Designing a minibinder against a RidA family protein

An exposed strand beside a helix poses an awkward chemical problem. A binder must satisfy the strand's backbone hydrogen bonds while fitting its side chains over small residues bordered by acidic ones. This site on a RidA family protein presented that problem to a 76-residue minibinder. All structures and outcomes here were computed rather than measured, so each effect on binding should be read as a prediction.

Target sequence: MREAVATLSAPQAIGPYSQGIKVGNLVFISGQVGTDPETGALETGGIEIQTRRALKNLEAVVTGAGLELKDVVKVNVYLTDMGDFAAMNAVYREFFESPFPARCCVHVGDLAGDADVEIDAMAVGNPQPK

Starting binder: MTVEEVQALADAIVARIQNSGLSLEEKVVVMMRLMNAVQELLDSEGLAGYKVYIAYFKSEDGKNLRWKSRIKRKHQ

Co-folded model of the target and the binder:
């Protein structure tokens, strides 16, 4: 059975998507950008600030779904400038511990709202009953 | 108060709001205020290292919502 997950601690989904989808013990998390969930505005100040906000938003959805960041097994990182990789990575390592999620990091032409980074993920939880 | 006691209080209030008959939009507003109030309680009780999250799960047919609160230690 599939459920849509909506946390109050991440930007509200405005459009034809869910913040997260839970199917059994699997959780698929929509791409998060550096948007402040309270104001709805993209954080200013560059890649470190936006990466941190995107990861906090991702964590909020994972936590809202009943899982934790340690349950994240796959991450995709999208950057509009690969020159930002090292700075993004420095913030990223603050949120995850070994064994790290599988990861892809790629350059894209643009992201919604002129974001510098977008991060989506998949998590796998405990198969314990609800 | 312990974090477990704050969690239990949050759970009780979430259940009351969930069963209130308010619309989803109204529940979102009230749950956001609850979330802020619980966070203030955590901060004042020496539990500022914790964050409260409130979320809902919408069933496949869109007719059922279940709300949950979770208090978790902040990462550094």
């Amino acid at each position: 059975m599939r459920e849509a997950v909506a946390t109050l601690s991440a930007p509200q989904a405005i459009g034809p998507y869910s913040q997260g989808i839970k199917v059994g013990n699997l959780v698929f998390i929509s791409g998060q950008v550096g948007t402040d969930p309270e104001t709805g505005a993209l954080e200013t100040g560059g890649i470190e600030i936006q990466t941190r906000r995107a990861l906090k938003n991702l964590e909020a959805v994972v936590t809202g779904a009943g899982l934790e960041l340690k349950d994240v097994v796959k991450v995709n990182v999208y950057l509009t400038d690969m020159g930002d990789f090292a700075a993004m990575n420095a913030v990223y390592r603050e949120f995850f511990e070994s064994p790290f999620p599988a990861r892809c990091c790629v350059h894209v032409g643009d992201l919604a709202g002129d974001a510098d980074v977008e991060i989506d993920a998949m998590a796998v939880g405990n198969p314990q009953p609800k | 108060m312990t974090v477990e006691e704050v969690q239990a209080l949050a759970d009780a209030i979430v259940a009351r709001i969930q069963n209130s008959g308010l619309s989803l939009e109204e529940k979102v507003v009230v749950m956001m205020r609850l979330m802020n109030a619980v966070q203030e309680l955590l901060d004042s009780e020496g539990l500022a290292g914790y964050k409260v999250y409130i979320a809902y799960f919408k069933s496949e047919d869109g007719k059922n919502l279940r709300w949950k609160s979770r208090i978790k230690r902040k990462h550094q």

The binder's first strand paired with target Ala4, Ala6 and Leu8, while its second helix and second strand also packed against Leu8. Each variant was made from and compared with the baseline, the best design up to that point.

1. Binder tyrosine 56 was changed to glutamate. This first-strand residue had packed against target Ala6 and hydrogen-bonded to its backbone. The edit was expected to reduce affinity greatly. No reliable complex emerged, perhaps because a charged group that forms strands poorly had replaced a packing ring.

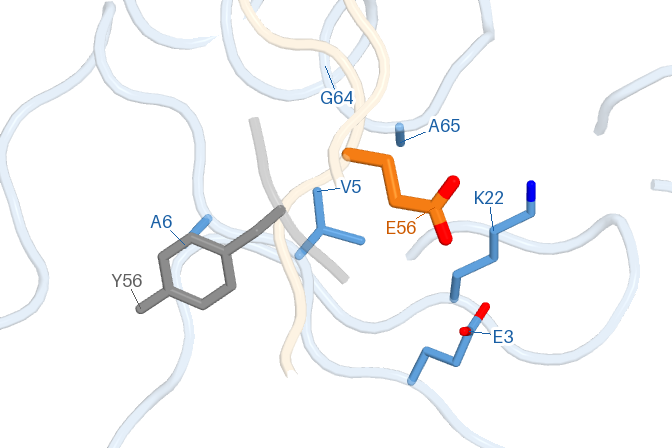
Tyrosine 56 to glutamate is overlaid on the baseline pose, with the old side chain gray, the new one orange and target residues, including Val5 and Ala6, blue. Throughout, dashed lines are the polar contacts of just the one model drawn; the text goes by what most predictions agree on, which may be fewer bonds.

2. This variant combined two first-strand edits, valine 52 to glutamine and lysine 58 to tyrosine. Val52 had grazed target Ser9, and Lys58 had paired with the backbone of target Ala4. Together they were expected to reduce affinity sharply. The binder could not be placed with confidence, and neither edit could be blamed separately.

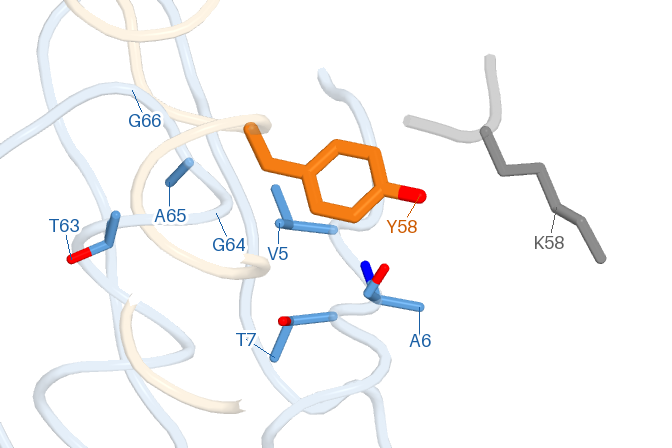
Lysine 58 to tyrosine is overlaid on the baseline pose, with target Val5, Ala6 and Thr7.

3. Next came lysine 51 to glutamine in the first strand and glutamate 60 to arginine in the following loop. Lys51 had only brushed target Ser9, and Glu60 target Met1 and Arg2. A large reduction in affinity was expected. The binding mode became uncertain, which such faint contacts did not explain.

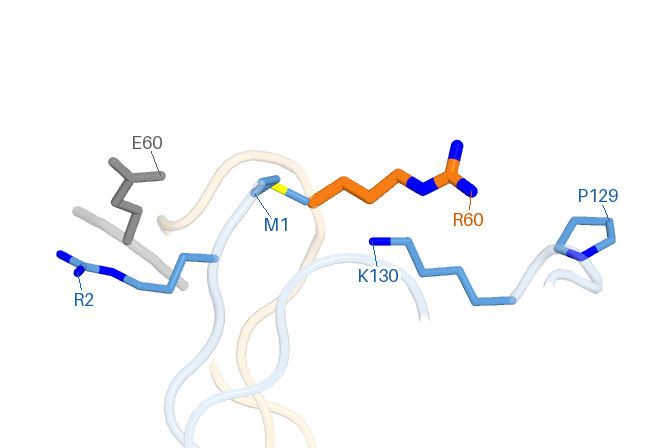
Glutamate 60 to arginine is superimposed on the baseline pose near target Met1 and Arg2.

4. Binder lysine 58, the backbone partner of target Ala4, was changed to glutamate. This was expected to reduce affinity severely. No convincing arrangement was found. Glutamate can make the same backbone bond, so repulsion from nearby target Glu3 was a possible cause.

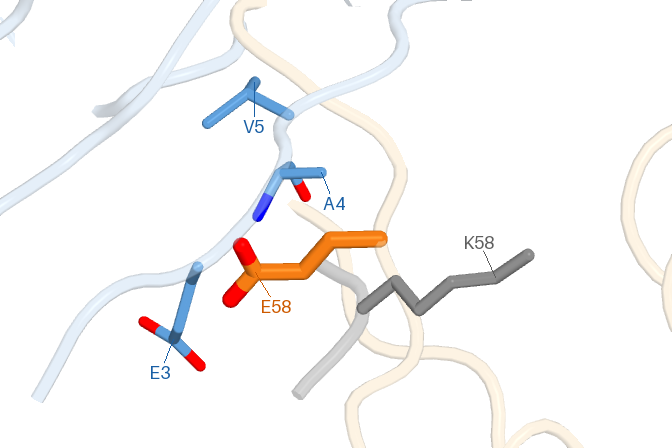
Lysine 58 to glutamate is placed on the baseline pose beside target Glu3, Ala4 and Val5.

5. In the binder's second helix, methionine 32, which lay against target Leu8, was changed to arginine. The edit was expected to enhance affinity and entered the baseline. Arg32 kept the packing and hydrogen-bonded to the Leu8 backbone, while binder Glu60 gained a bond to the backbone of target Arg2. Arginine probably suited the position because its stem could cover the leucine while its tip reached a carbonyl.

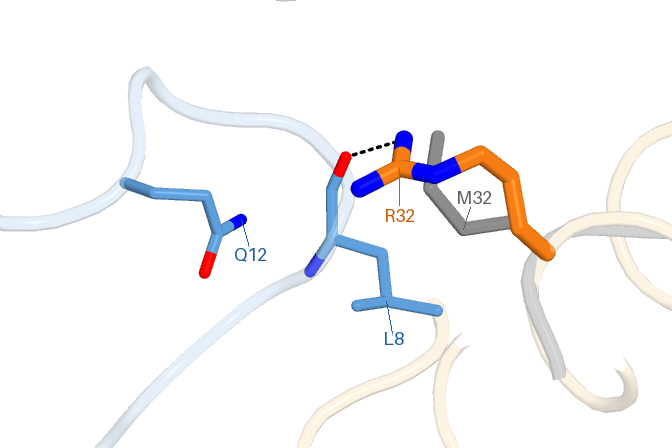
Methionine 32 to arginine is shown with target Leu8 and Gln12.

6. Phenylalanine 57 was changed to isoleucine in the first strand, where the ring had touched target Glu3, Val5 and Ala65. This was expected to enhance affinity and was carried forward. Ile57 packed only against Glu3. Binder Arg70 took over from Lys72 in bridging to target Glu68, Lys72 bonded to target Thr63, and binder Glu60 reached the backbone of target Met1. A compact, strand-favoring side chain may have let its neighbors settle better.

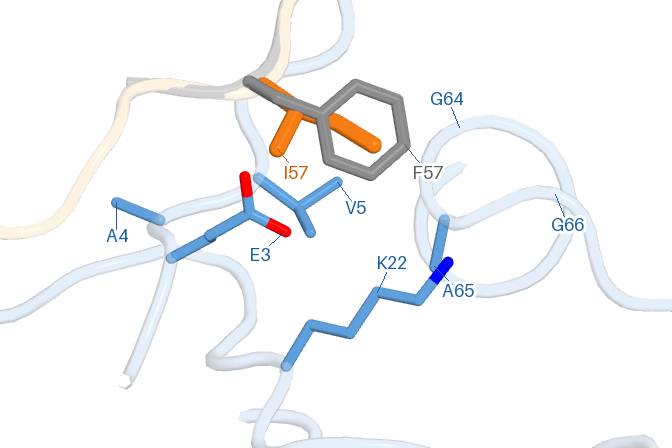
Phenylalanine 57 to isoleucine is shown among target Glu3, Val5 and Ala65.

7. Arginine 32 to phenylalanine was paired with histidine 75 to leucine in the binder's tail. Arg32 had held target Leu8, and His75 had rested on target Phe95. The pair was expected to reduce affinity greatly, and no dependable complex was modeled. Losing arginine's hydrogen bond may have contributed, but the two effects could not be separated.

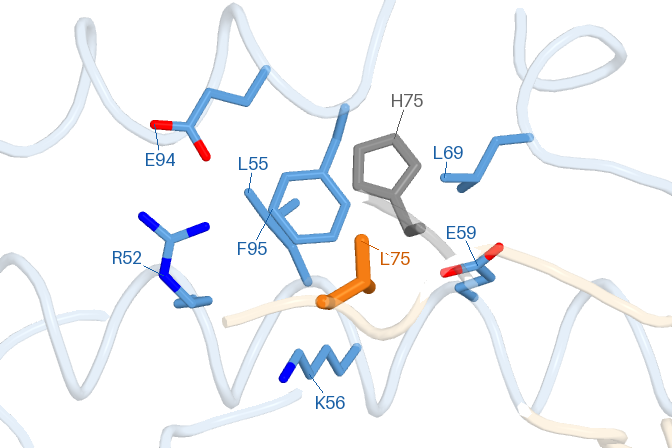
Histidine 75 to leucine is overlaid on the baseline pose near target Glu59 and Phe95.

8. Each binder strand received an edit: tyrosine 53 to arginine and lysine 72 to leucine. Tyr53 had covered target Ser9, Ala60 and Thr63, and Lys72 had hydrogen-bonded to Thr63. The variant was expected to reduce affinity. Arg53 formed a salt bridge with target Glu59 but left Thr63, which Leu72 touched without bonding. Binder Arg70 also lost its salt bridge. The new charge pair apparently did not repay these losses.

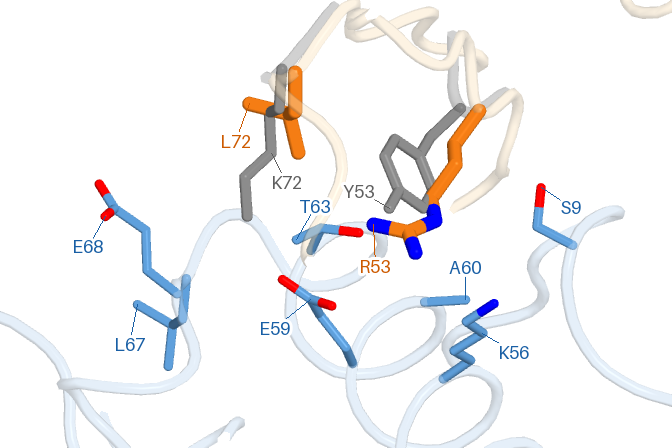
Tyrosine 53 to arginine and lysine 72 to leucine appear with target Ser9, Glu59, Ala60 and Thr63.

9. Asparagine 36, a second-helix residue with no lasting target contact, was changed to lysine. Affinity was expected to stay about the same, so the baseline stood. Lys36 likewise found no steady partner, probably because it sat too far from the target.

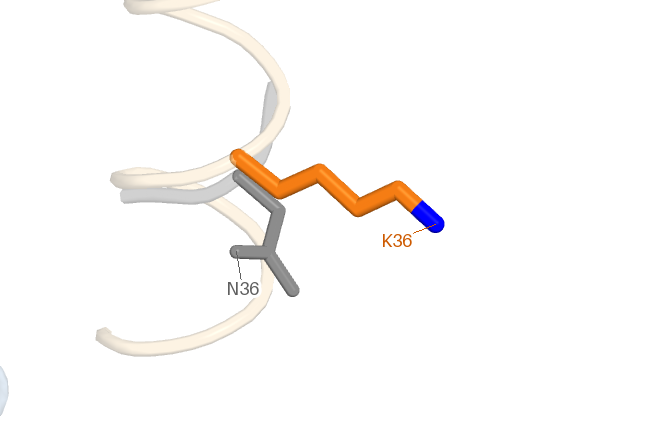
Asparagine 36 to lysine is shown with no target residue close enough to draw.

10. Binder lysine 51, in glancing contact with target Ser9, was changed to glutamate. Expected affinity was essentially unchanged, and the edit was not kept. Glu51 made no persistent contact, suggesting that charge mattered little at this edge.

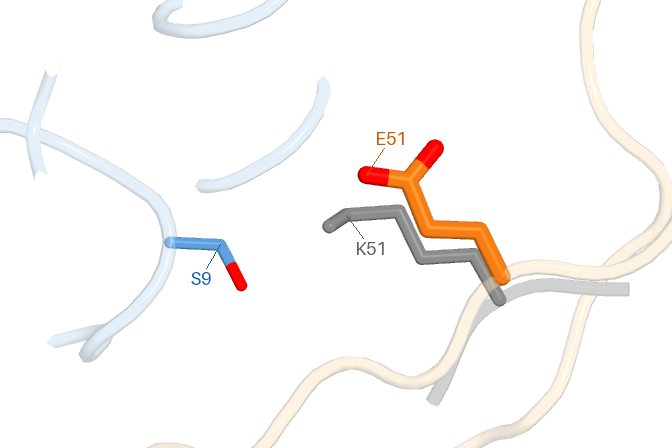
Lysine 51 to glutamate is shown beside target Ser9.

11. Methionine 35 to tyrosine in the second helix accompanied alanine 55 to glutamine in the first strand. Met35 had touched target Leu8, and Ala55 had fitted against target Thr7 and Gly64. These edits were expected to reduce affinity sharply. The binder's placement became unreliable. Either larger side chain could have crowded the interface.

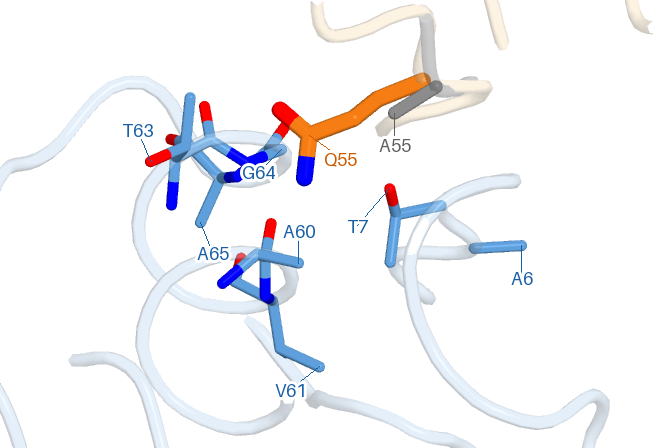
Alanine 55 to glutamine is superimposed on the baseline pose among target Thr7, Ala60 and Gly64.

12. Binder isoleucine 57, which leaned on target Glu3, was changed to tyrosine. The edit was expected to reduce affinity. Tyr57 added contacts with target Val5 and Ala65 and a bond to the Gly64 backbone, but binder Arg70 lost its bonds to target Leu67 and Glu68. As with phenylalanine, a ring here may have gained local contact at its neighbors' expense.

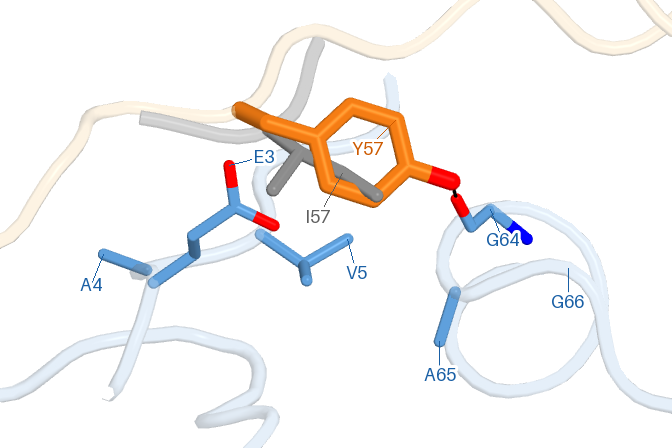
Isoleucine 57 to tyrosine appears with target Glu3, Val5, Gly64 and Ala65.

13. Two loop edits followed, glutamate 60 to lysine and glutamine 76 to threonine. Glu60 had bonded to the backbones of target Met1 and Arg2, while Gln76 had skimmed target Arg52 and Glu94. Little change in affinity was expected, and neither edit was retained. Lys60 kept only the backbone pairing with Arg2, and Thr76 remained peripheral, suggesting that glutamate's side-chain bonds added little.

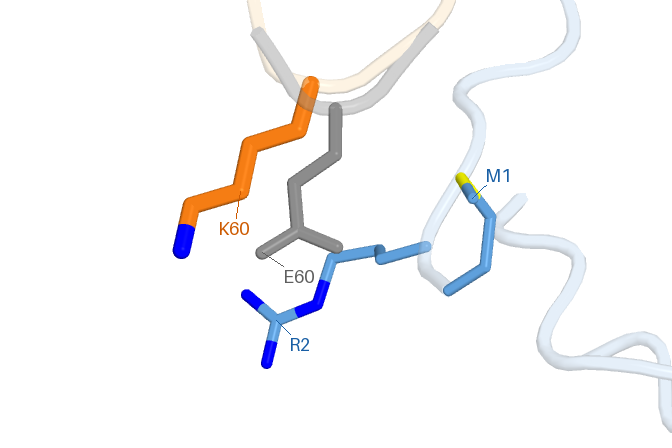
Glutamate 60 to lysine is shown with target Met1 and Arg2.

14. Lysine 51 to glutamine was combined with lysine 58 to leucine. The former lysine had brushed target Ser9, and the latter had paired with target Ala4. The variant was expected to leave affinity about level and was set aside. Both contacts survived, so this baseline seemingly did not need a positive charge at position 58.

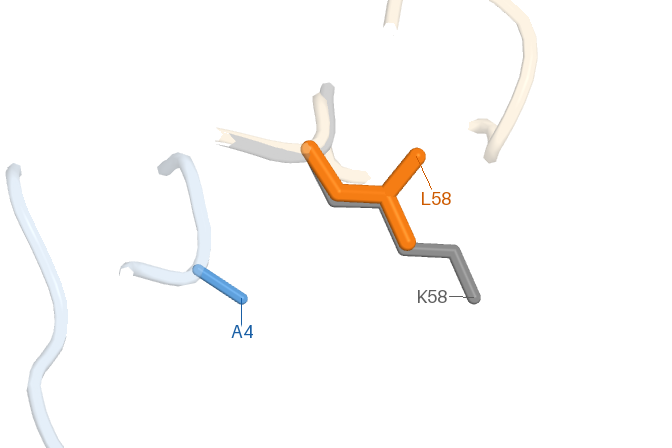
Lysine 58 to leucine is shown beside target Ala4.

15. In the second strand, arginine 70 was changed to proline. It had touched target Thr63, bonded to the Leu67 backbone and formed a salt bridge with Glu68. This edit was expected to reduce affinity drastically. No trustworthy complex resulted. Proline cannot make those polar contacts and, lacking a backbone amide hydrogen, may also have distorted the strand.

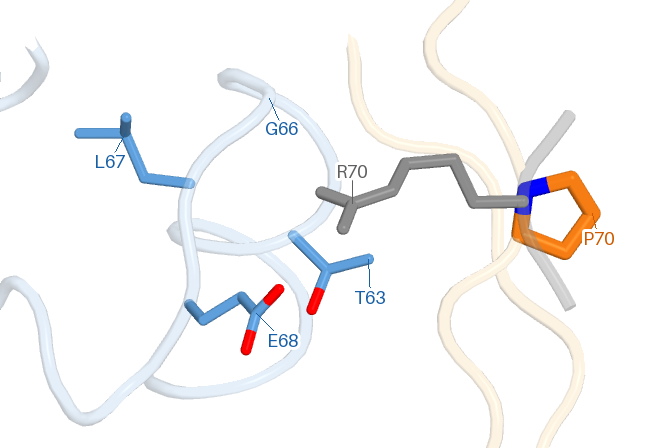
Arginine 70 to proline is overlaid on the baseline pose near target Thr63, Leu67 and Glu68.

16. Leucine 65 to valine and lysine 68 to serine altered two second-strand residues that lacked stable target contacts. The pair was expected to enhance affinity and joined the baseline. Neither new residue engaged the target steadily, so contacts did not explain the gain, and neither edit could be credited alone.

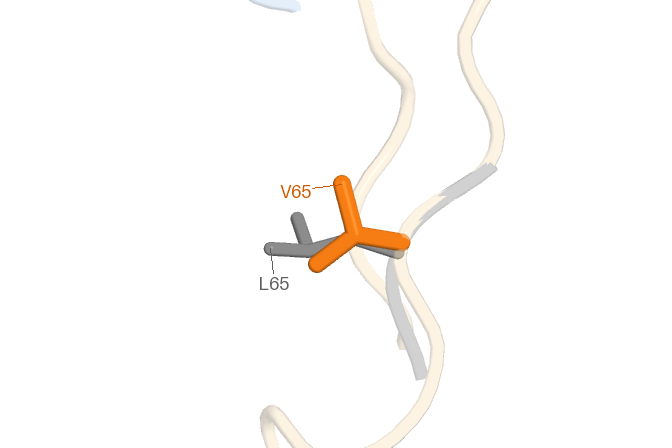
Leucine 65 to valine is shown with no target residue near enough to draw.

17. Binder lysine 72, by then salt-bridged to target Glu59 and hydrogen-bonded to Thr63, was changed to serine. Affinity was expected to hold roughly steady, and lysine was kept. Ser72 made no lasting contact. Lysine's bonds may have barely repaid the cost of shedding water and fixing a flexible side chain.

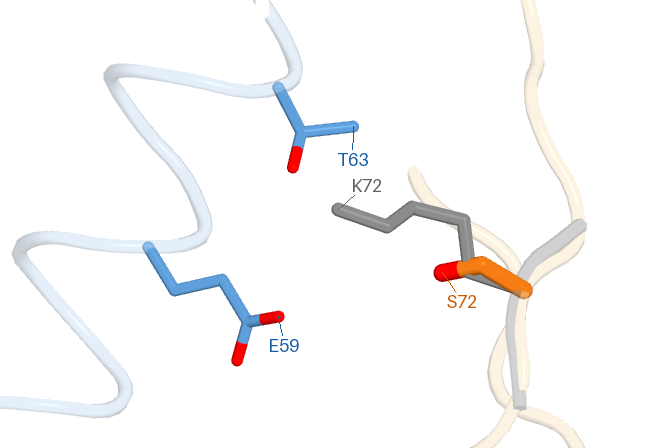
Lysine 72 to serine is shown with target Glu59 and Thr63.

The best design was variant 16, carrying methionine 32 to arginine, phenylalanine 57 to isoleucine, leucine 65 to valine and lysine 68 to serine. Together these edits were expected to enhance affinity greatly over the start.

Final binder: MTVEEVQALADAIVARIQNSGLSLEEKVVVMRRLMNAVQELLDSEGLAGYKVYIAYIKSEDGKNVRWSSRIKRKHQ

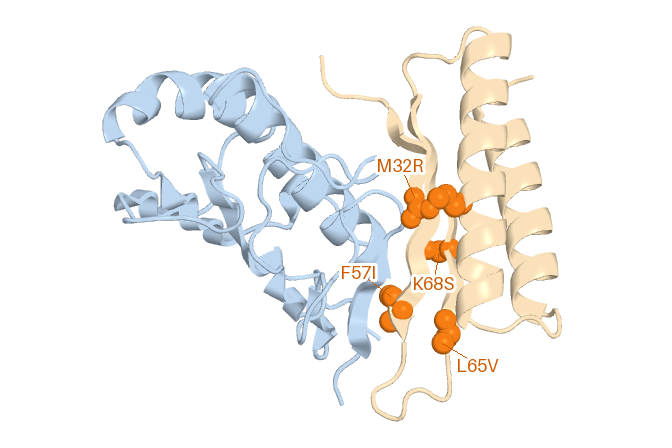
The final complex shows the target in pale blue and the binder in pale orange, with side chains that differ from the start as orange spheres.

The predictions favored a binder that paired Ile54, Tyr56, Lys58 and Glu60 with the target's backbone and surrounded target Leu8 with Arg32, Met35, Ile54 and Trp67. They preferred a long hydrogen-bond donor at binder position 32 and a compact, branched side chain at 57. The best model also kept aromatic Tyr53, small Ala55 and Arg70 against the target helix, with Val65 and Ser68 favored as a pair. Binder positions 36, 51 and 72 tolerated single edits. The predictions argued against glutamate at 56 or 58, an aromatic ring at 57 and proline at 70, and, less certainly, against added bulk at 35 or 55.